Biochemist: The target is RuvC from a Chloroflexota bacterium, an endonuclease that resolves Holliday junctions. Where does our minibinder sit on it?

Target sequence: MTRILGIDPGLNATGWGLLEIAPDGAAGLRWGTIRPPDGSLSERLNNINWRVKELIERHRPDAVAIERPFNHKNVKTAVLLGQAQAAAMIAAAAMGVTVHEYPPRQVKEAVAGLGSADKPAVKQALIARLGLAELDAPTDAADALAIAFCHHLMTPIEEKLEIL

Starting binder: DDDWGADAPPSPRFERVIERFMRIAGPFVPPEALASVRAYTRRLGSVPIERLRQLIELFRADAGTLQNQIILLTAQLVLEEKEAQ

Computed backbone of the complex, before any changes:
Amino acid sequence: MTRILGIDPGLNATGWGLLEIAPDGAAGLRWGTIRPPDGSLSERLNNINWRVKELIERHRPDAVAIERPFNHKNVKTAVLLGQAQAAAMIAAAAMGVTVHEYPPRQVKEAVAGLGSADKPAVKQALIARLGLAELDAPTDAADALAIAFCHHLMTPIEEKLEIL
Amino acid sequence: DDDWGADAPPSPRFERVIERFMRIAGPFVPPEALASVRAYTRRLGSVPIERLRQLIELFRADAGTLQNQIILLTAQLVLEEKEAQ
């Protein structure tokens, strides 16, 4: 059984998705959203960190996959996303779980075959590739599951590279 | 020549790997495997030649699944593109 925890960082909402793959290829899914309470930036980042540690303790993933914030739209937004990512990365490190980072275009390409795929296309590709009839998850949770699936595809390569 | 990354248009080297994979194995893989092949090509393209050779040997020893067979062929084609200079 392989367990991958995907994280879609965001200061106001951090999506998470757990992908469990059995040896026969059957997939189990769990998902949710971390919404820090109102507070200072440091208090919200601490909340994200604690909630990710709690998820790791509860689900005991073999790996954490996190989307690298690559947003040219607004520099301030990009900095805040990087801080939220760092809070999650530090949580995984503190729990002794390896972190793998993926740029957004790489996630889209791995899941949907096209780095410029839009959000609905990525979700539909994820549904099809996991053999689901539907996926009733919010956008941020669906994005987190796509991040986990991206790492799942790369796992055979990454595991062999680690022992070289 | 090292532009295997996701943030730029695919290089001619990248697209040659995809085209060659399609020619060799396309009739034998499900359509969704093409997304996987593109992702593998980007990842394997970033691996130095020496490590890529070692990785290929590990996949040869562990090629019992369709997934690993797809990775192995992709890695071989990436290596050939890297050595074609």

Structural biologist: On a mostly helical surface that includes the target's C-terminal stretch. Every structure and every claim about binding here comes from computation, not measurement.

Biochemist: What does the mutant with Q54->Y and F59->K, both in binder helix 3, do?

Structural biologist: Predicted binding is much weaker, and the placement is too uncertain to read new contacts. In the starting design, Q54 rests on target L164 and F59 on target P156, I157 and K160. Lysine may be a poor substitute beside those nonpolar and positive groups, but the changes can't be separated.

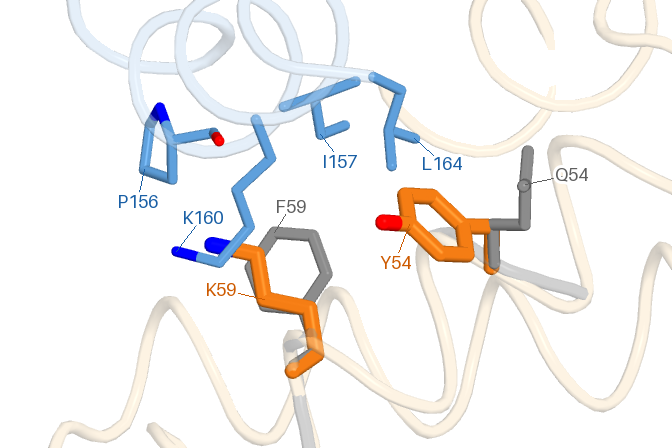
Q54->Y and F59->K, overlaid on the starting pose near target P156, I157, K160 and L164, with old side chains gray, new ones orange and target residues blue. These views use one predicted model apiece and draw its polar contacts as dashes; the text follows the consensus of the predictions, so the two can differ.

Biochemist: How about A6->H in the N-terminal loop, F14->W in helix 1 and R38->E in helix 2?

Structural biologist: That is a predicted loss. R38 forms a salt bridge with target E109, whereas glutamate puts like charges together, a plausible cause. H6 keeps the backbone hydrogen bond to target R105 but leaves Q106, and W14 finds no lasting contact.

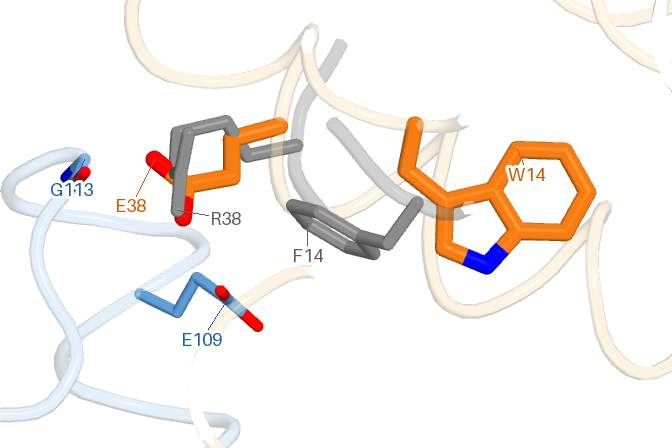
R38->E and F14->W with target E109 and G113.

Biochemist: And A6->D with R51->Q and Q54->R in helix 3?

Structural biologist: Predicted binding is essentially unchanged. D6 trades target R105 and Q106 for P103, Q51 gives up the hydrogen bond to target L161's backbone, and R54 lies against L164 as glutamine does. Those lost bonds seem dispensable here, unless the effects cancel. The starting design remains the baseline.

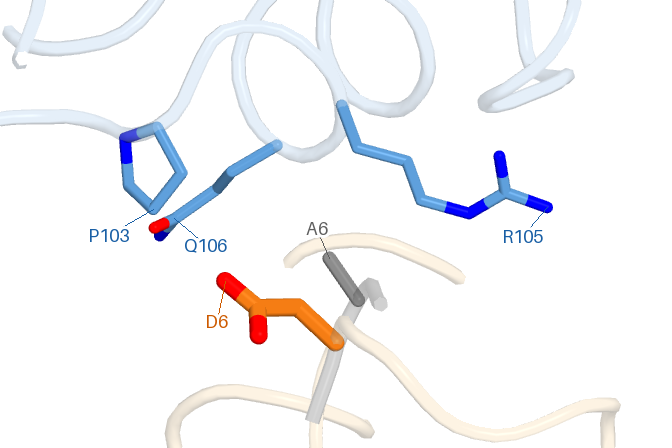
A6->D with target P103, R105 and Q106.

Biochemist: What if Q54->R comes with E32->D in helix 2?

Structural biologist: Affinity is expected to stay about level, so neither is kept. E32 only grazes target R129, while the shorter aspartate makes a salt bridge and a backbone hydrogen bond with it. Meanwhile binder Y40 slips off target M154, which may offset the new pairing.

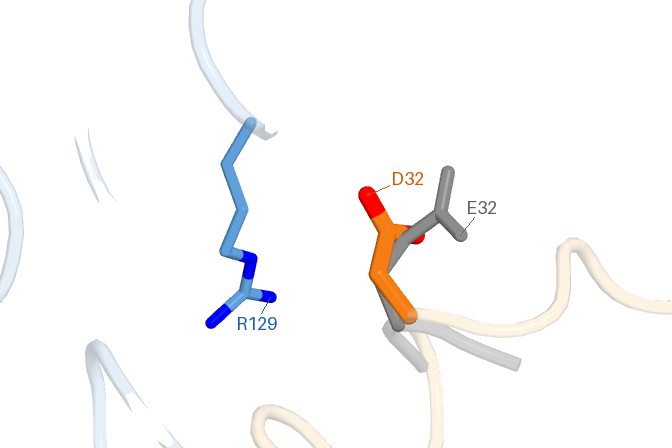
E32->D with target R129.

Biochemist: Suppose we take E32->D and Q54->R and add A35->I, also in helix 2.

Structural biologist: Predicted binding is stronger, and all three enter the baseline. Since the other two are neutral as a pair, isoleucine makes the difference in this setting. Alanine merely brushes the target's E109 to G113 stretch and R129. The larger, branched side chain settles against A112 and R129, probably filling spare room. D32 shows the backbone hydrogen bond without the salt bridge, and binder R43 now reaches target I157.

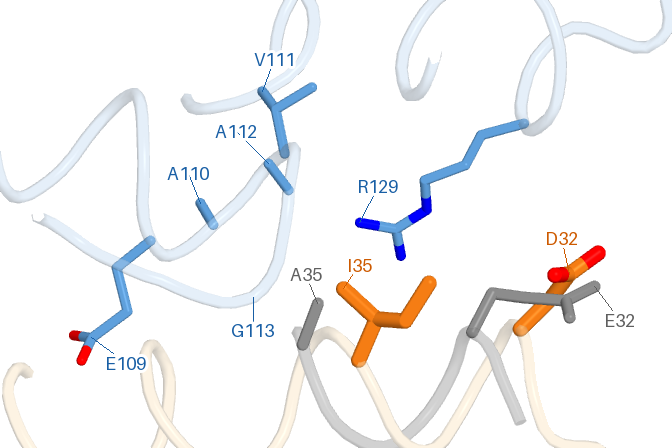
A35->I and E32->D with target E109 through G113 and R129.

Biochemist: From that baseline, what about R38->Y, L55->G and F59->L?

Structural biologist: A large predicted loss. Y38 abandons the salt bridge with target E109 for contact with G113 and L114. In helix 3, glycine removes most of L55's contact with target K160, L161 and L164, and may loosen the helix. L59 reaches K160 but no longer P156 or I157. Both charge pairing and nonpolar coverage suffer, so no single change takes the blame.

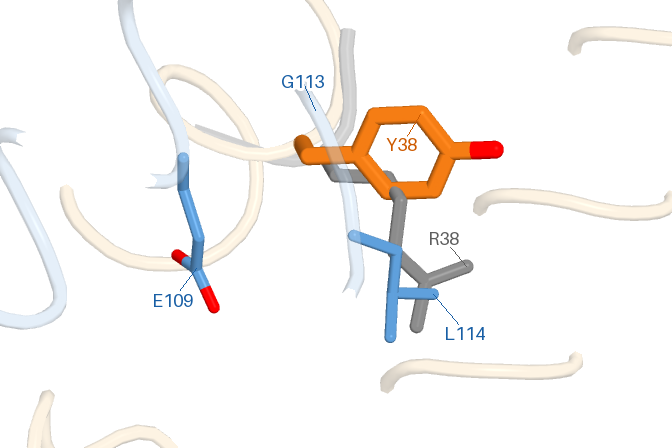
R38->Y with target E109, G113 and L114.

Biochemist: Then D7->F in the N-terminal loop, L44->M in helix 2 and F59->N?

Structural biologist: These are expected to reduce affinity sharply. F7 gains contact with target P103 and R105, and M44 stays on target I157 like leucine. N59 hydrogen-bonds to target K160 but leaves P156 and I157. I suspect a small amide can't replace the ring's broad nonpolar surface.

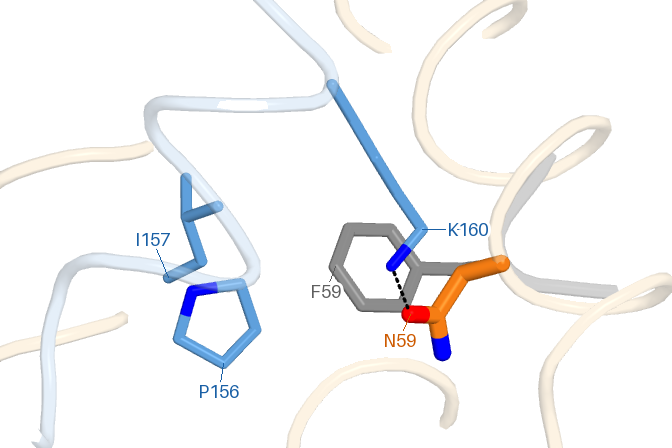
F59->N with target P156, I157 and K160.

Biochemist: What happens with S36->M and A39->Y in helix 2, plus N68->F in helix 4?

Structural biologist: Predicted binding is far weaker. M36 exchanges serine's hydrogen bond to target R129 for contact with L153. Where A39 touches target A110, tyrosine also spreads over Q106, L153 and M154, and F68 meets target P156. But binder D32 loses its hydrogen bond to R129 and binder Y40 leaves M154. The added bulk may disturb how helix 2 sits.

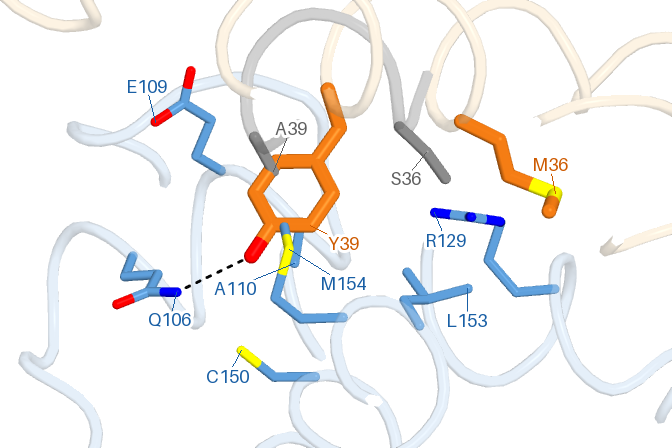
A39->Y and S36->M with target Q106, E109, A110, R129, C150, L153 and M154.

Biochemist: And the smaller side chains of S36->G and R38->N?

Structural biologist: The pair brings a predicted loss. Glycine has no hydroxyl to offer target R129, and asparagine still touches target E109 but has no charge for the salt bridge. Helix 2 thus gives up polar anchors, which probably explains the result.

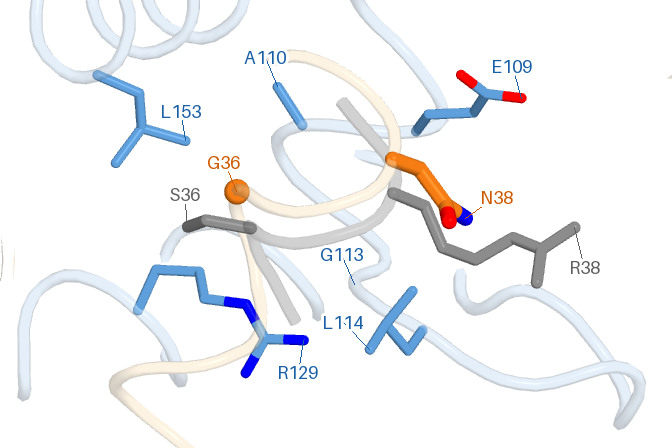
R38->N and S36->G with target E109, A110, G113, L114, R129 and L153.

Biochemist: What of A6->F together with I70->V in helix 4?

Structural biologist: They are expected to enhance affinity, and both join the baseline. A6 hardly reaches target R105 and Q106 in the preceding baseline, whereas F6 lies against both and makes a backbone hydrogen bond to R105. Binder D32 also gains a salt bridge to target R129, and S36 a hydrogen bond to target A110's backbone. The ring is the more obvious contributor, since binder position 70 has no stable target contact either way, but valine could act indirectly.

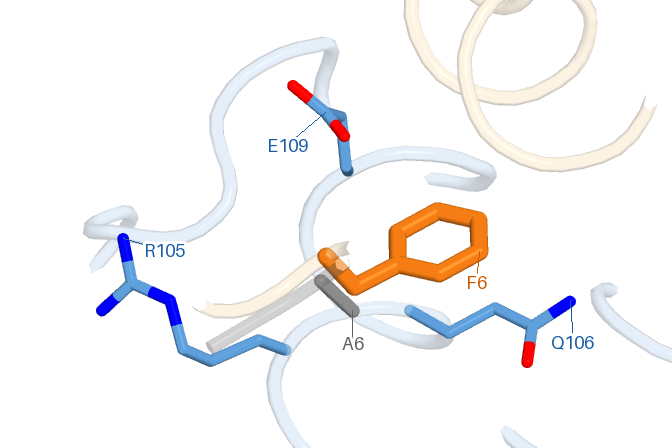
A6->F with target R105, Q106 and E109.

Biochemist: How do I35->V, Y40->F and R43->G fare, all in helix 2?

Structural biologist: Predicted binding is weaker. Valine preserves the contacts with target A112 and R129. F40, lacking the hydroxyl, loses both the backbone hydrogen bond and the packing with target L153. Glycine removes R43's salt bridge to target E158 and its contact with M154 and I157. Those two look more costly than the valine.

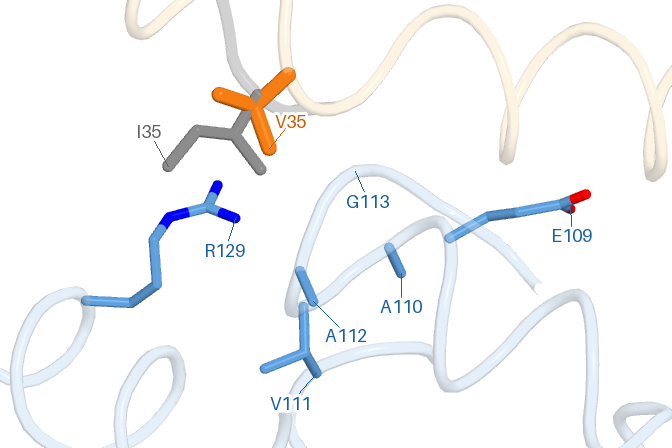
I35->V with target E109 through G113 and R129.

Biochemist: And S36->W combined with L58->E in helix 3?

Structural biologist: They should reduce affinity, by the prediction. Tryptophan touches target L153 but forfeits serine's hydrogen bonds to A110 and R129. L58 covers target K160, I163 and L164, while glutamate keeps only K160, without a salt bridge. An opposite charge nearby seems poor compensation for lost nonpolar contact.

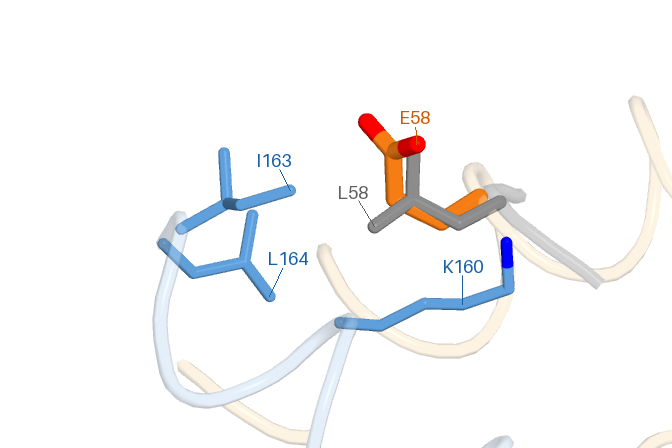
L58->E with target K160, I163 and L164.

Biochemist: What about A39->L and F59->Y?

Structural biologist: The result is a predicted loss. L39 keeps target A110 and trades E109 for L153 and M154, while binder D32 and S36 each lose a hydrogen bond, perhaps through crowding. Y59 hydrogen-bonds to the backbone of target P156 and I157 instead of packing against them. Even with the ring retained, a polar tip may be unwelcome there.

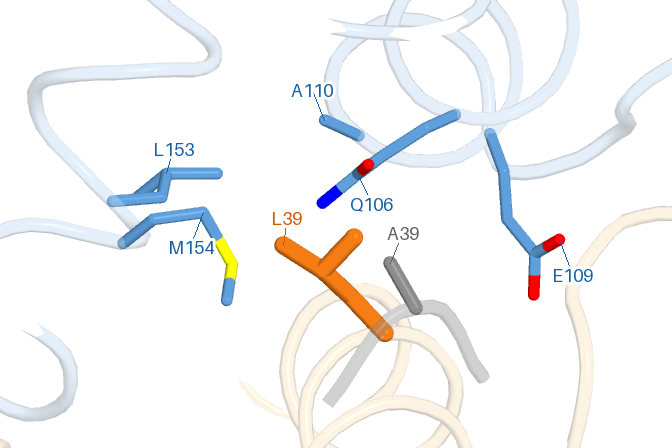
A39->L with target Q106, E109, A110, L153 and M154.

Biochemist: And F6->R paired with Y40->F?

Structural biologist: Predicted binding weakens. R6 moves from target R105 and Q106 to P103, bringing its positive charge near target R68. F40 again holds target M154 and I157 but releases L153. Binder D32 and R38 lose their salt bridges too, so the damage appears to spread beyond the changed positions.

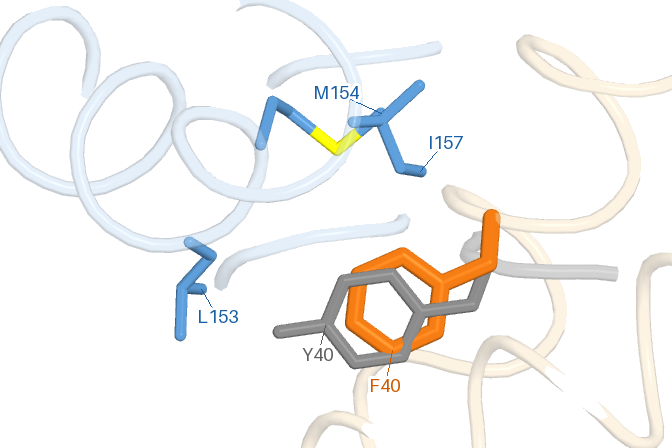
Y40->F with target L153, M154 and I157.

Biochemist: What does F6->D do alongside I35->G?

Structural biologist: Here the predicted loss is large. D6 only skims target P103 and R105, and G35 has no side chain to set against target A112 and R129. The salt bridges from binder D32 and R38 also vanish. Aspartate is tolerated in the earlier mutant where it replaces alanine, but here it displaces a well-placed ring, and glycine may destabilize helix 2 as well.

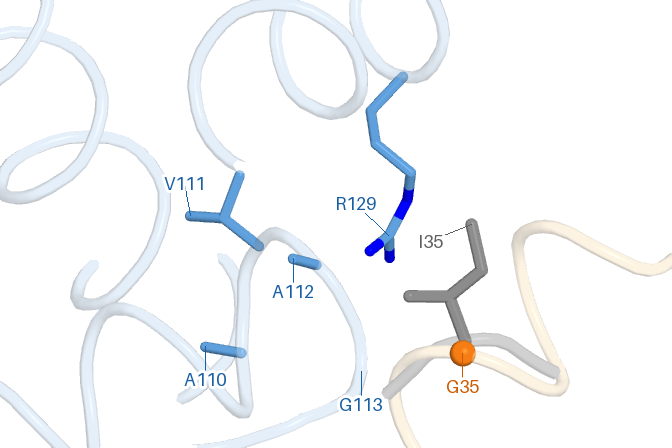
I35->G with target A110 through G113 and R129.

Biochemist: And R43->K with L58->N?

Structural biologist: That combination is expected to reduce affinity. Lysine reproduces arginine's contacts with target M154 and I157 and its salt bridge to E158. Asparagine, like glutamate before it, keeps target K160 but loses I163 and L164, making position 58 the likelier cause.

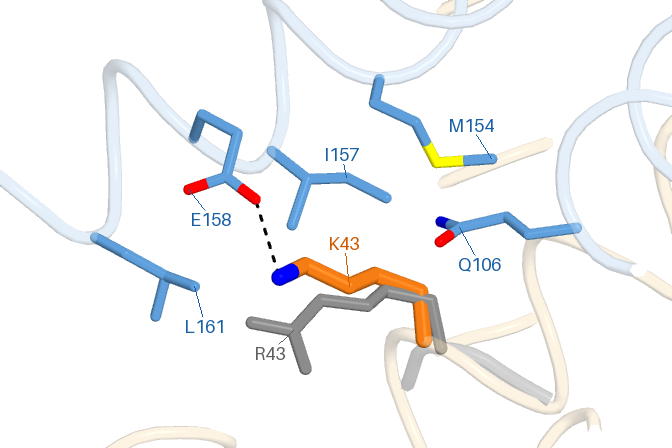
R43->K with target Q106, M154, I157, E158 and L161.

Biochemist: Which design comes out best overall?

Structural biologist: The baseline carrying A6->F, E32->D, A35->I, Q54->R and I70->V. Its predicted binding is much stronger than the starting design's, and the interface is modelled with confidence.

Final binder: DDDWGFDAPPSPRFERVIERFMRIAGPFVPPDALISVRAYTRRLGSVPIERLRRLIELFRADAGTLQNQVILLTAQLVLEEKEAQ

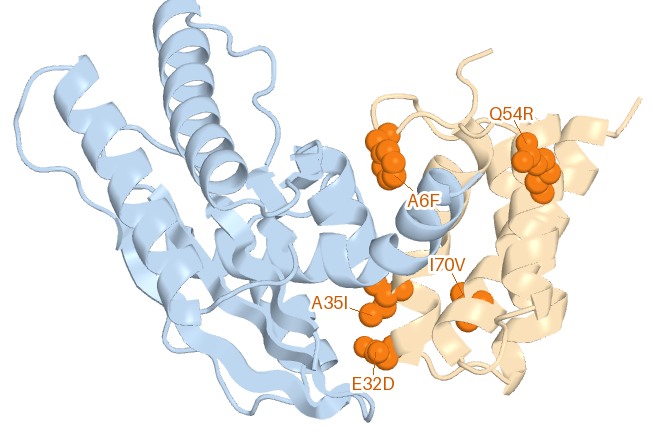
The whole final complex, with the target pale blue, the binder pale orange and side chains that differ from the start as orange spheres.

Biochemist: So what does this target want from a binder?

Structural biologist: The predictions favor nonpolar coverage of its C-terminal stretch: binder F59 and I71 on target P156 and I157, L44 on I157, and L55 and L58 along K160 to L164. They also favor isoleucine at binder position 35 against target A112 and R129, the best-isolated gain, and probably phenylalanine at 6 against target R105 and Q106.

Around that, they favor matched polar groups: binder R38 and R42 facing target E109, a long positive side chain at 43 facing E158, D32 and S36 at R129, D62 at K160, and Y40's hydroxyl on the backbone of L153.

They argue against replacing F59, polar residues at 58, bulk at 36 or 39, losing the positive charge at 38, and glycine in the contacting helices. Those warnings all come from combined changes, so each is an inference.